The target is a group I intron-associated PD-(D/E)XK endonuclease from Caldifermentibacillus hisashii.

Target sequence: MANEAITKGRHAELIAITALLANGWTVMEPTAPDVYDLGITRPGSTEFRRVQVKMARLRHKDGTDWVVVNGTRNNGEYYGTDEIDYFIGVHDGVAYMFKNRGLSEYWCKPSELDERWTRLDASITNLSEAI

Starting minibinder: DRDRIFKRFRLDESDRKILKALAKYLKENLNLPVSVAAFLAVSAFIEPNFNEKKLKEIIKFHKKLSEKLSSKEDIKKAYELIEKFLKKQQ

All structures and changes in binding described here are computed predictions, and none has been checked by measurement.

## Variant 1

Problem: Binder R16, in helix 1, hydrogen-bonds to the target's L21 backbone and touches its L127. Binder loop residue E47 contacts target I6 and forms a salt bridge with target R10. What does R16H+E47Y do?

Solution: It is predicted to impair binding severely. H16 keeps only L127, and Y47 touches target L14 instead. Losing both polar links is a likely cause. The starting design remains the running best.

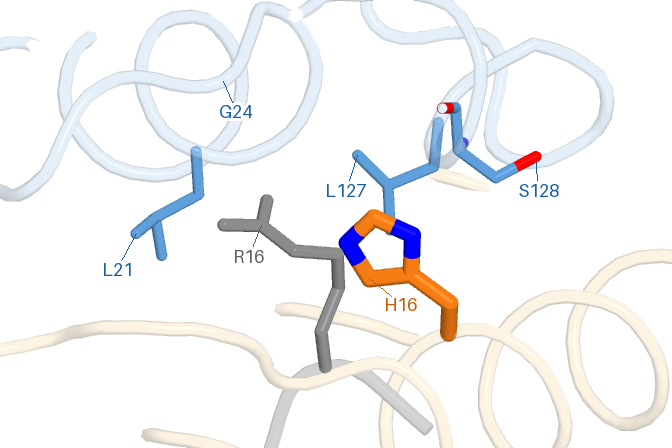
R16H near target L21 and L127, with the old side chain gray, the new one orange and target residues blue. In every panel, a dashed line is a polar contact in that particular model; the text goes by what most predictions agree on, which may be fewer bonds.

## Variant 2

Problem: Binder F9 lies against target I17, V27 and E29, I46 against target L14 and I17, and V34 grazes target S123 and I124. Binder D3 has no steady contact. How does D3L+F9H+V34H+I46M fare?

Solution: It is predicted to be neutral and is set aside. H9 and M46 make only faint contacts, while H34 reaches target L127, so losses and gains may cancel.

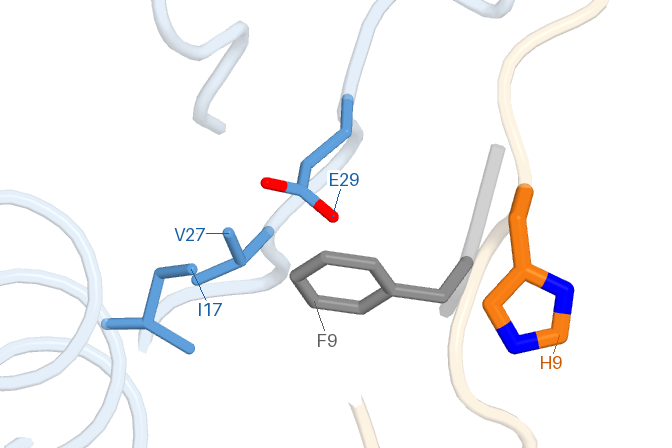
F9H beside target I17, V27 and E29.

## Variant 3

Problem: Binder R10, L11 and A23 touch target T26, L21 and I124, respectively. Binder I58, in helix 3, rests on target I6 and L14. What follows from R10A+L11Y+A23L+I58R?

Solution: The variant ranks far lower, and its placement on the target is too uncertain to interpret. Putting a charge at the hydrophobic position 58 is one possible cause among several.

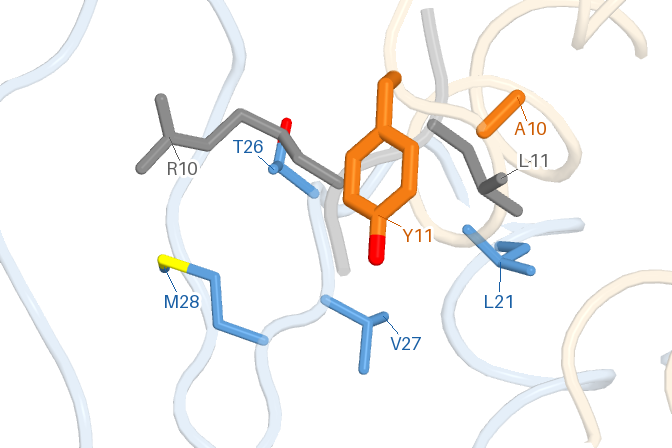
L11Y and R10A near target L21 and T26, with the variant overlaid on the earlier pose.

## Variant 4

Problem: Neither binder I5, in the loop before the strand, nor V36, in helix 2, steadily touches the target. Does I5G+V36Y matter?

Solution: It is predicted to improve binding and becomes the running best. The G5 backbone hydrogen-bonds with target T31, while Y36 makes no lasting contact. Glycine's flexibility may let the binder's strand pair further along the target, though neither replacement is tried alone.

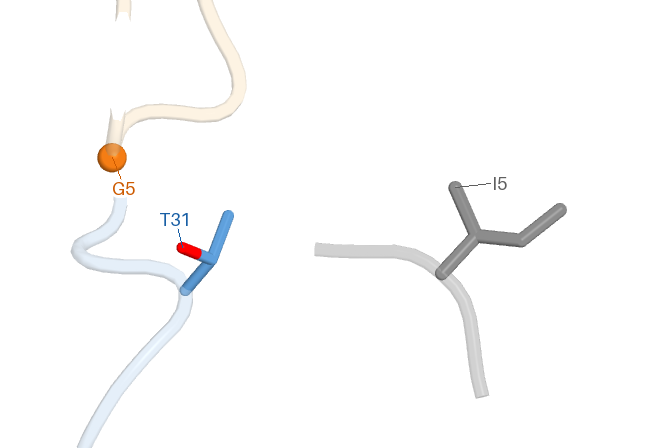
I5G beside target T31, with the old binder overlaid on the new pose.

## Variant 5

Problem: In binder helix 2, V34 now touches target I124, and F39 covers target H11, L14 and I15. What is expected of V34E+F39L?

Solution: The pair is expected to help, giving a new running best. E34 hydrogen-bonds to target S123 and the backbone of I124 and T125, while L39 retains L14 and I15. A carboxylate suits hydroxyl and backbone NH groups, which may explain the gain.

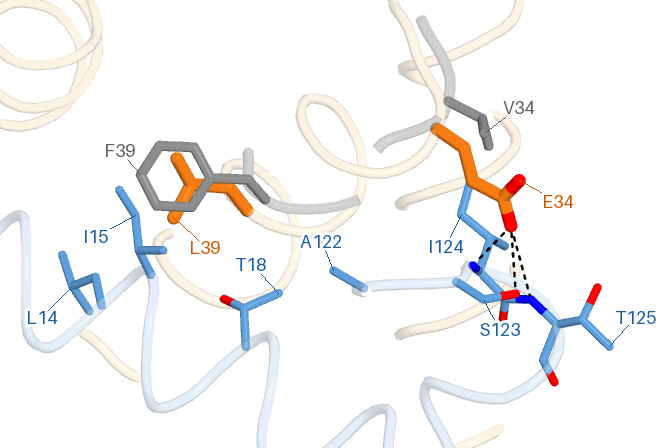
F39L and V34E with target L14, I15 and S123 to T125.

## Variant 6

Problem: Besides its side-chain contacts, binder F9 pairs its backbone with target V27. Binder K24 only brushes target I124. How does F9Y+K24R compare?

Solution: It ranks about level and is not kept. Y9 adds contact with target L21 and a hydrogen bond to target E29, but these bring no evident benefit here.

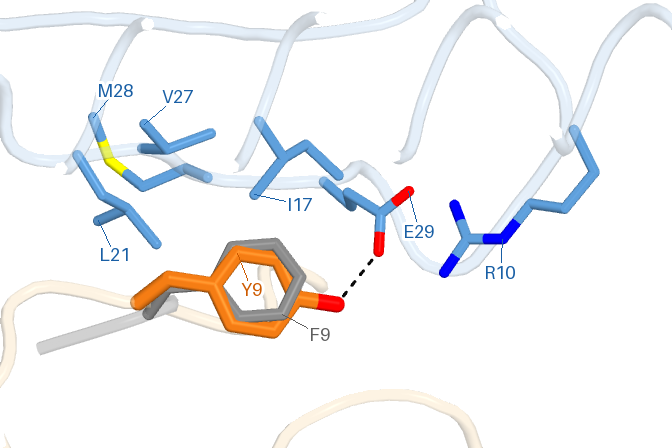
F9Y among target I17, L21, V27 and E29.

## Variant 7

Problem: Binder E34 hydrogen-bonds to target S123 through T125, and nearby binder A37 grazes target I124. What does E34R+A37R do?

Solution: It is predicted to be deleterious. R34 shifts to target I131, which R37 hardly reaches. Arginine donates hydrogen bonds, so it probably cannot replace glutamate as an acceptor.

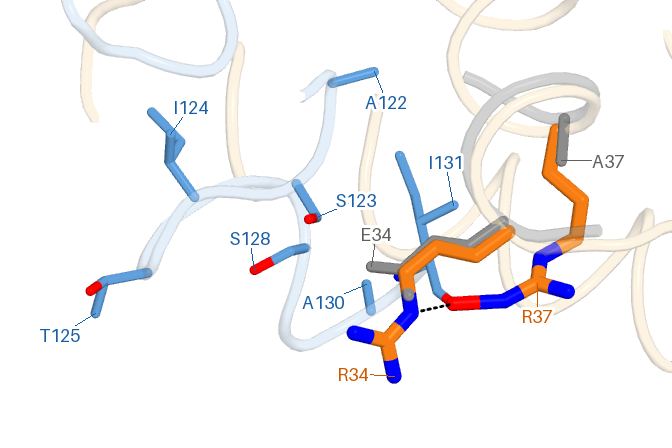
E34R and A37R near target S123 to T125 and I131.

## Variant 8

Problem: Binder R16 now touches target S128 and A130, E34 holds target S123 through T125, A38 lightly meets target T18, A122, I124 and L127, and K54 contacts target I6. What about R16Y+E34Y+A38M+K54R?

Solution: The prediction is strongly damaging, with no reliable bound arrangement. Lost E34 hydrogen bonds or crowding at position 38 could contribute, but neither can be established.

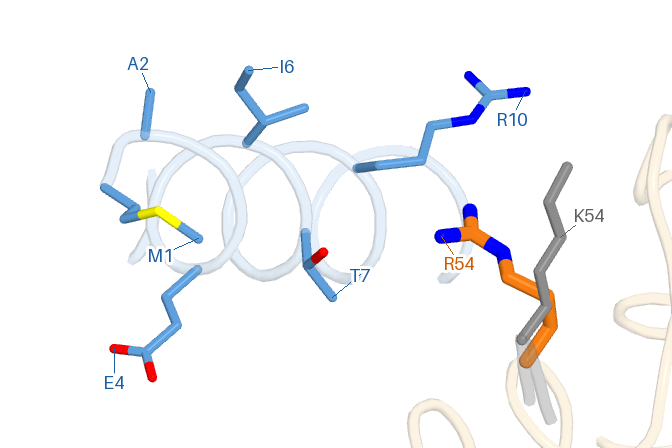
K54R near target E4, I6 and R10.

## Variant 9

Problem: Binder F9 and I46 both contact target I17, with F9 also on target V27 and E29 and I46 on target L14. How does F9L+I46V fare?

Solution: It is predicted to be tolerated but is not adopted. L9 moves to target T31, V46 loosens, and the strand loses backbone bonds to the target. The contacts do not explain why this costs so little.

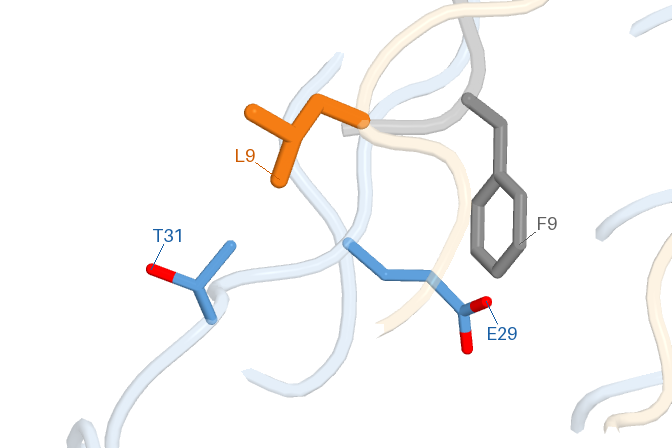
F9L with target E29 and T31, the old binder overlaid on the new pose.

## Variant 10

Problem: Binder strand residue F6 nestles among target M28, P30, Y36 and F48, while binder I58 covers target I6 and L14. What follows from F6M+I58D?

Solution: Predicted binding is greatly impaired. M6 preserves its predecessor's contacts, but D58 touches only target H11, and binder E47 and K54 lose target I6. A carboxylate on this hydrophobic patch is the likelier culprit.

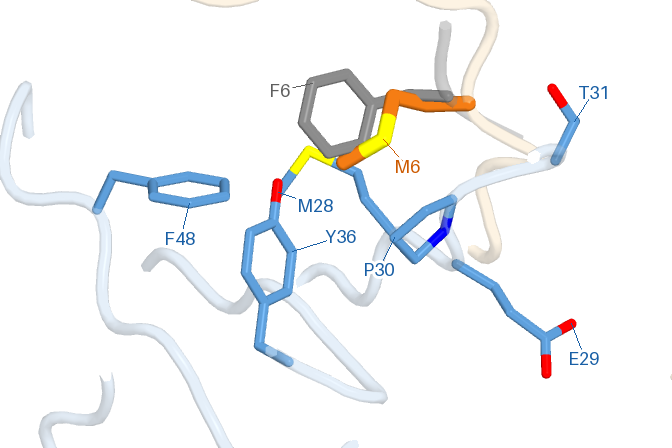
F6M among target M28, P30, Y36 and F48.

## Variant 11

Problem: Binder R8 touches target T26 and M28, and I46 touches target L14 and I17. Binder E47 and K54 share target I6, with E47 also bridging to target R10. What does R8H+I46A+E47D+K54N do?

Solution: It ranks much lower. H8 loses T26, A46 makes little contact, and D47 makes none consistently, although N54 hydrogen-bonds to the target's E4 backbone. Aspartate may be too short for the salt bridge, and alanine too small for L14 and I17.

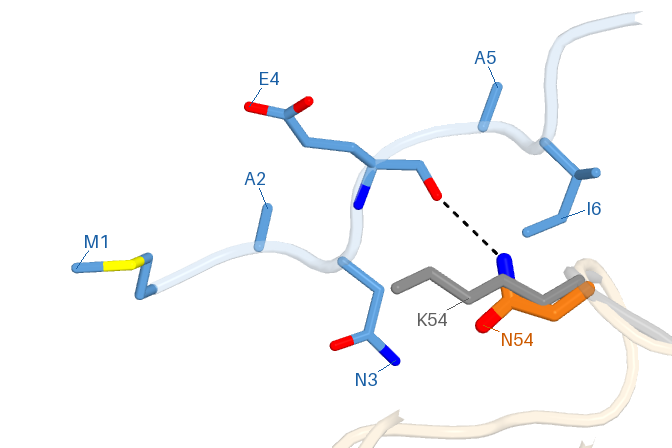
K54N beside target E4 and I6.

## Variant 12

Problem: Binder loop residue R4 has no steady partner, and binder A37 just grazes target I124. Does R4I+A37Q matter?

Solution: It is expected to hurt. Neither new residue holds a target contact, leaving the decline unexplained.

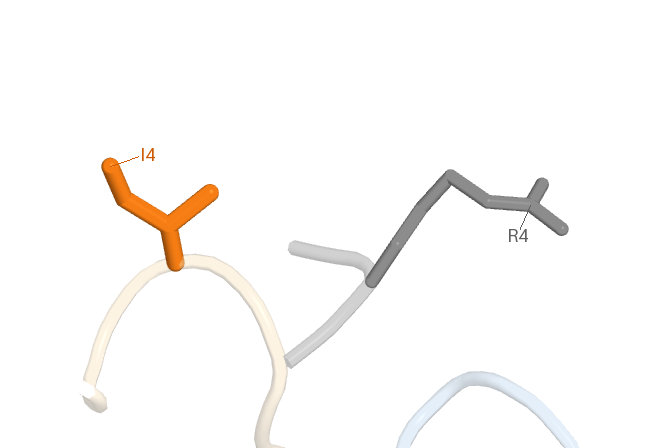
R4I, with the old binder overlaid on the new pose and no target residue close enough to draw.

## Variant 13

Problem: In the binder's strand, K7 and F9 pair through their backbones with target E29 and V27. How does K7S+F9I compare?

Solution: It is predicted to be neutral and is set aside. Both pairings survive, and I9 still touches target I17, V27 and E29. Isoleucine suits strands, and backbone pairing presumably needs no particular side chain.

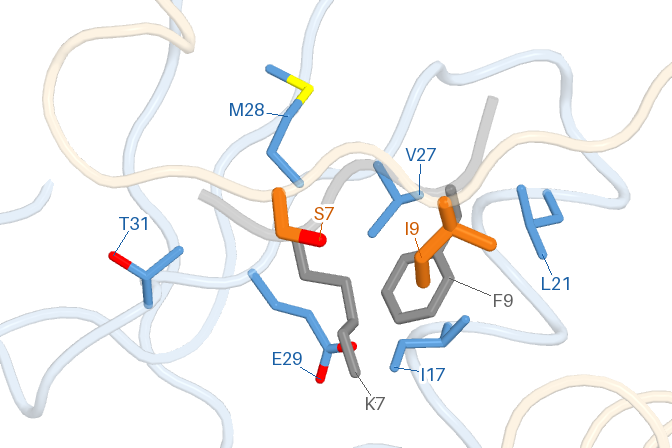
F9I and K7S along target I17, V27 and E29.

## Variant 14

Problem: Binder E34 hydrogen-bonds to target S123 through T125, and binder F61, in helix 3, lies on target T7, K8 and H11. What is expected of E34V+F61G?

Solution: It is predicted to be highly deleterious. V34 touches S123 and I124 without hydrogen bonds, and G61 offers only a backbone bond to H11. The lost polar bonds and the missing ring could both matter.

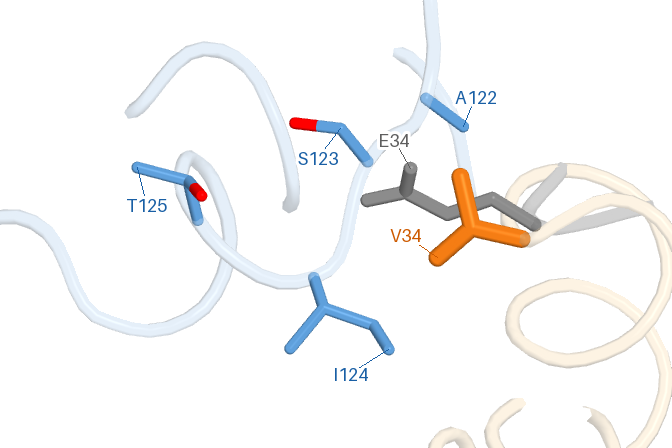
E34V beside target S123, I124 and T125.

## Variant 15

Problem: Binder R4 lacks a steady contact, whereas binder R8 rests on target T26 and M28. What does R4K+R8K do?

Solution: The ranking hardly changes, and the running best stands. K8 keeps M28 alone, and K4 remains free. Retaining long, positive side chains probably disturbs little.

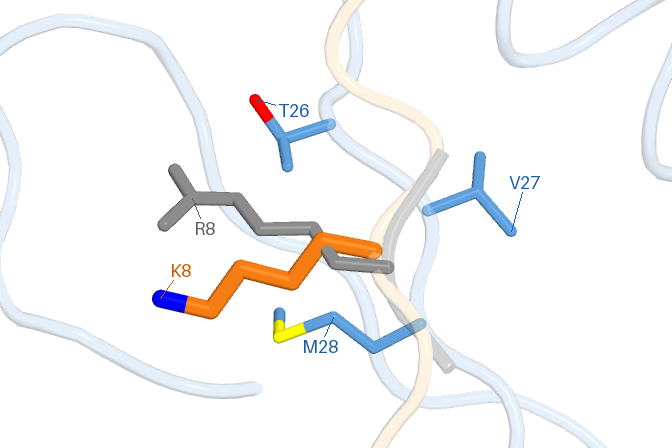
R8K beside target T26 and M28.

## Variant 16

Problem: In binder helix 2, V42 contacts target T18 and S43 contacts target L14. How does V42A+S43N fare?

Solution: It is expected to hurt considerably. A42 still touches T18 and N43 hydrogen-bonds to it, but binder L39 and I46 both lose target L14. One polar bond apparently cannot offset the disrupted hydrophobic packing.

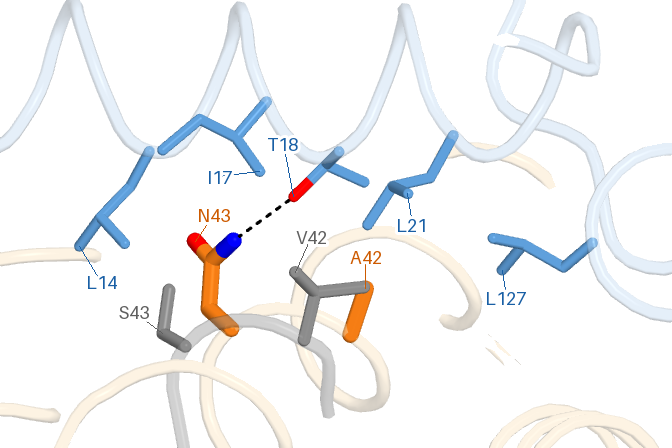
V42A and S43N facing target L14 and T18.

## Variant 17

Problem: Binder K7 and F9 pair with target E29 and V27, K20 touches target I124 and T125, and S35 brushes target A122. What follows from K7R+F9Y+K20A+S35N?

Solution: The combination is predicted to be advantageous and becomes the running best. R7 forms a salt bridge with target E29, and Y9 hydrogen-bonds to that same residue. A20 meets target S128, and N35 settles against A122. F9Y brought no gain in variant 6, so the other replacements, or their cooperation with it, probably account for the benefit.

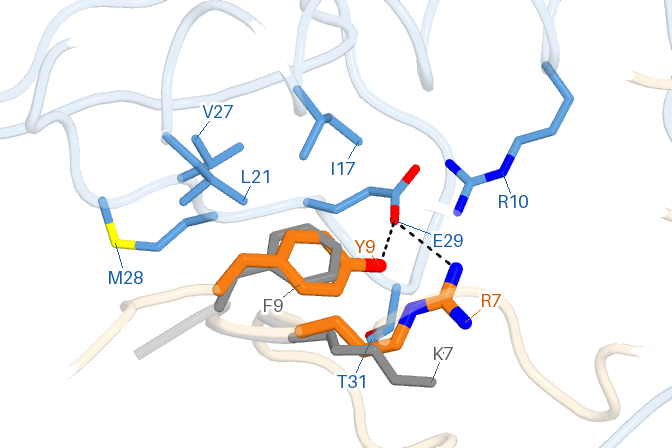
F9Y and K7R with target I17, L21, V27 and E29.

## Variant 18

Problem: Binder F6 contacts target M28, E29, P30, Y36 and F48, and binder A20 contacts target S128. How does F6W+A20Y compare?

Solution: It ranks lower. W6 loses target Y36, and although Y20 adds target I124, binder L19 loses target L127. The larger rings may displace existing contacts.

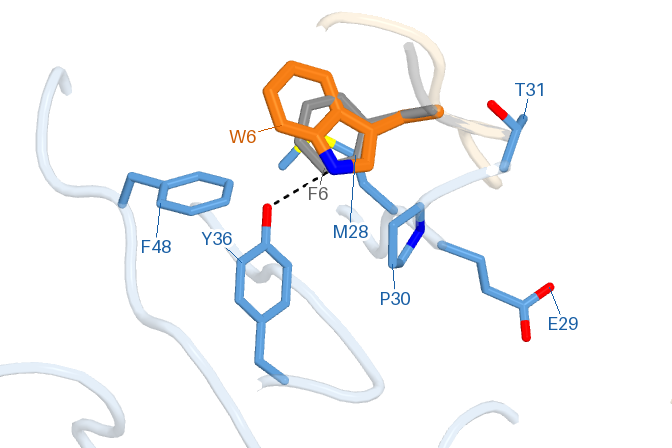
F6W among target M28, P30, Y36 and F48.

## Variant 19

Problem: Binder R4 now grazes target T31, and binder K54 rests on target I6. What does R4F+K54I do?

Solution: It is predicted to be tolerated, without displacing the running best. F4 has no steady partner, and I54 retains I6, suggesting that this contact needs hydrocarbon surface more than charge.

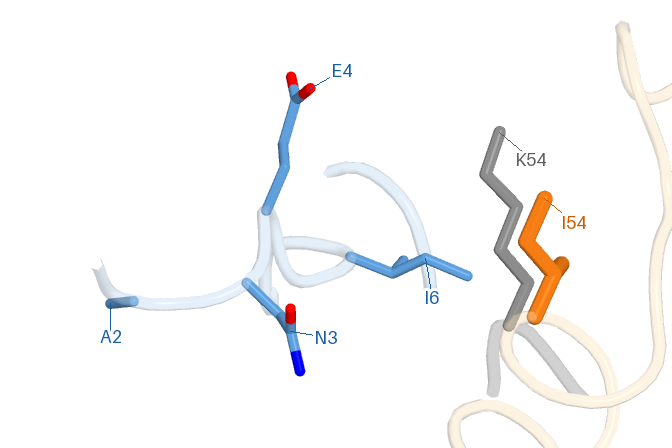
K54I beside target I6.

## The final design and the target's preferences

Variant 17 is the best overall and ranks far above the start. It carries I5G+K7R+F9Y+K20A+V34E+S35N+V36Y+F39L.

Final sequence: DRDRGFRRYRLDESDRKILAALAKYLKENLNLPENYAALLAVSAFIEPNFNEKKLKEIIKFHKKLSEKLSSKEDIKKAYELIEKFLKKQQ

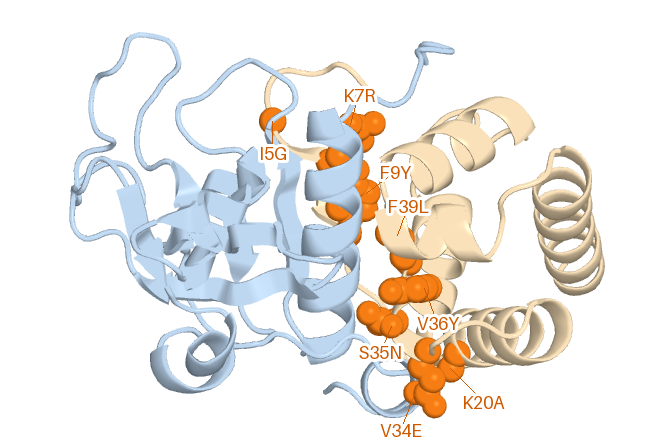
The final complex, with the target pale blue, the binder pale orange and side chains that differ from the start as orange spheres.

The predictions favor hydrophobic cover over target I6, H11, L14, I15, I17 and T18, supplied by binder L39, V42, I46, I58 and F61. They also favor a binder strand alongside target V27 to T31, with glycine at 5, phenylalanine at 6, and arginine at 7 and tyrosine at 9 meeting target E29, though position 9 accepts several side chains. Glutamates are preferred at binder 34, accepting hydrogen bonds around target I124, and at 47, reaching target R10.

Because replacements come in groups, individual blame is uncertain. The predictions nevertheless argue against charge at binder 58, stripping bulk from 42 or 61, losing either glutamate, replacing R16 with a ring, and enlarging 6 and 20 together.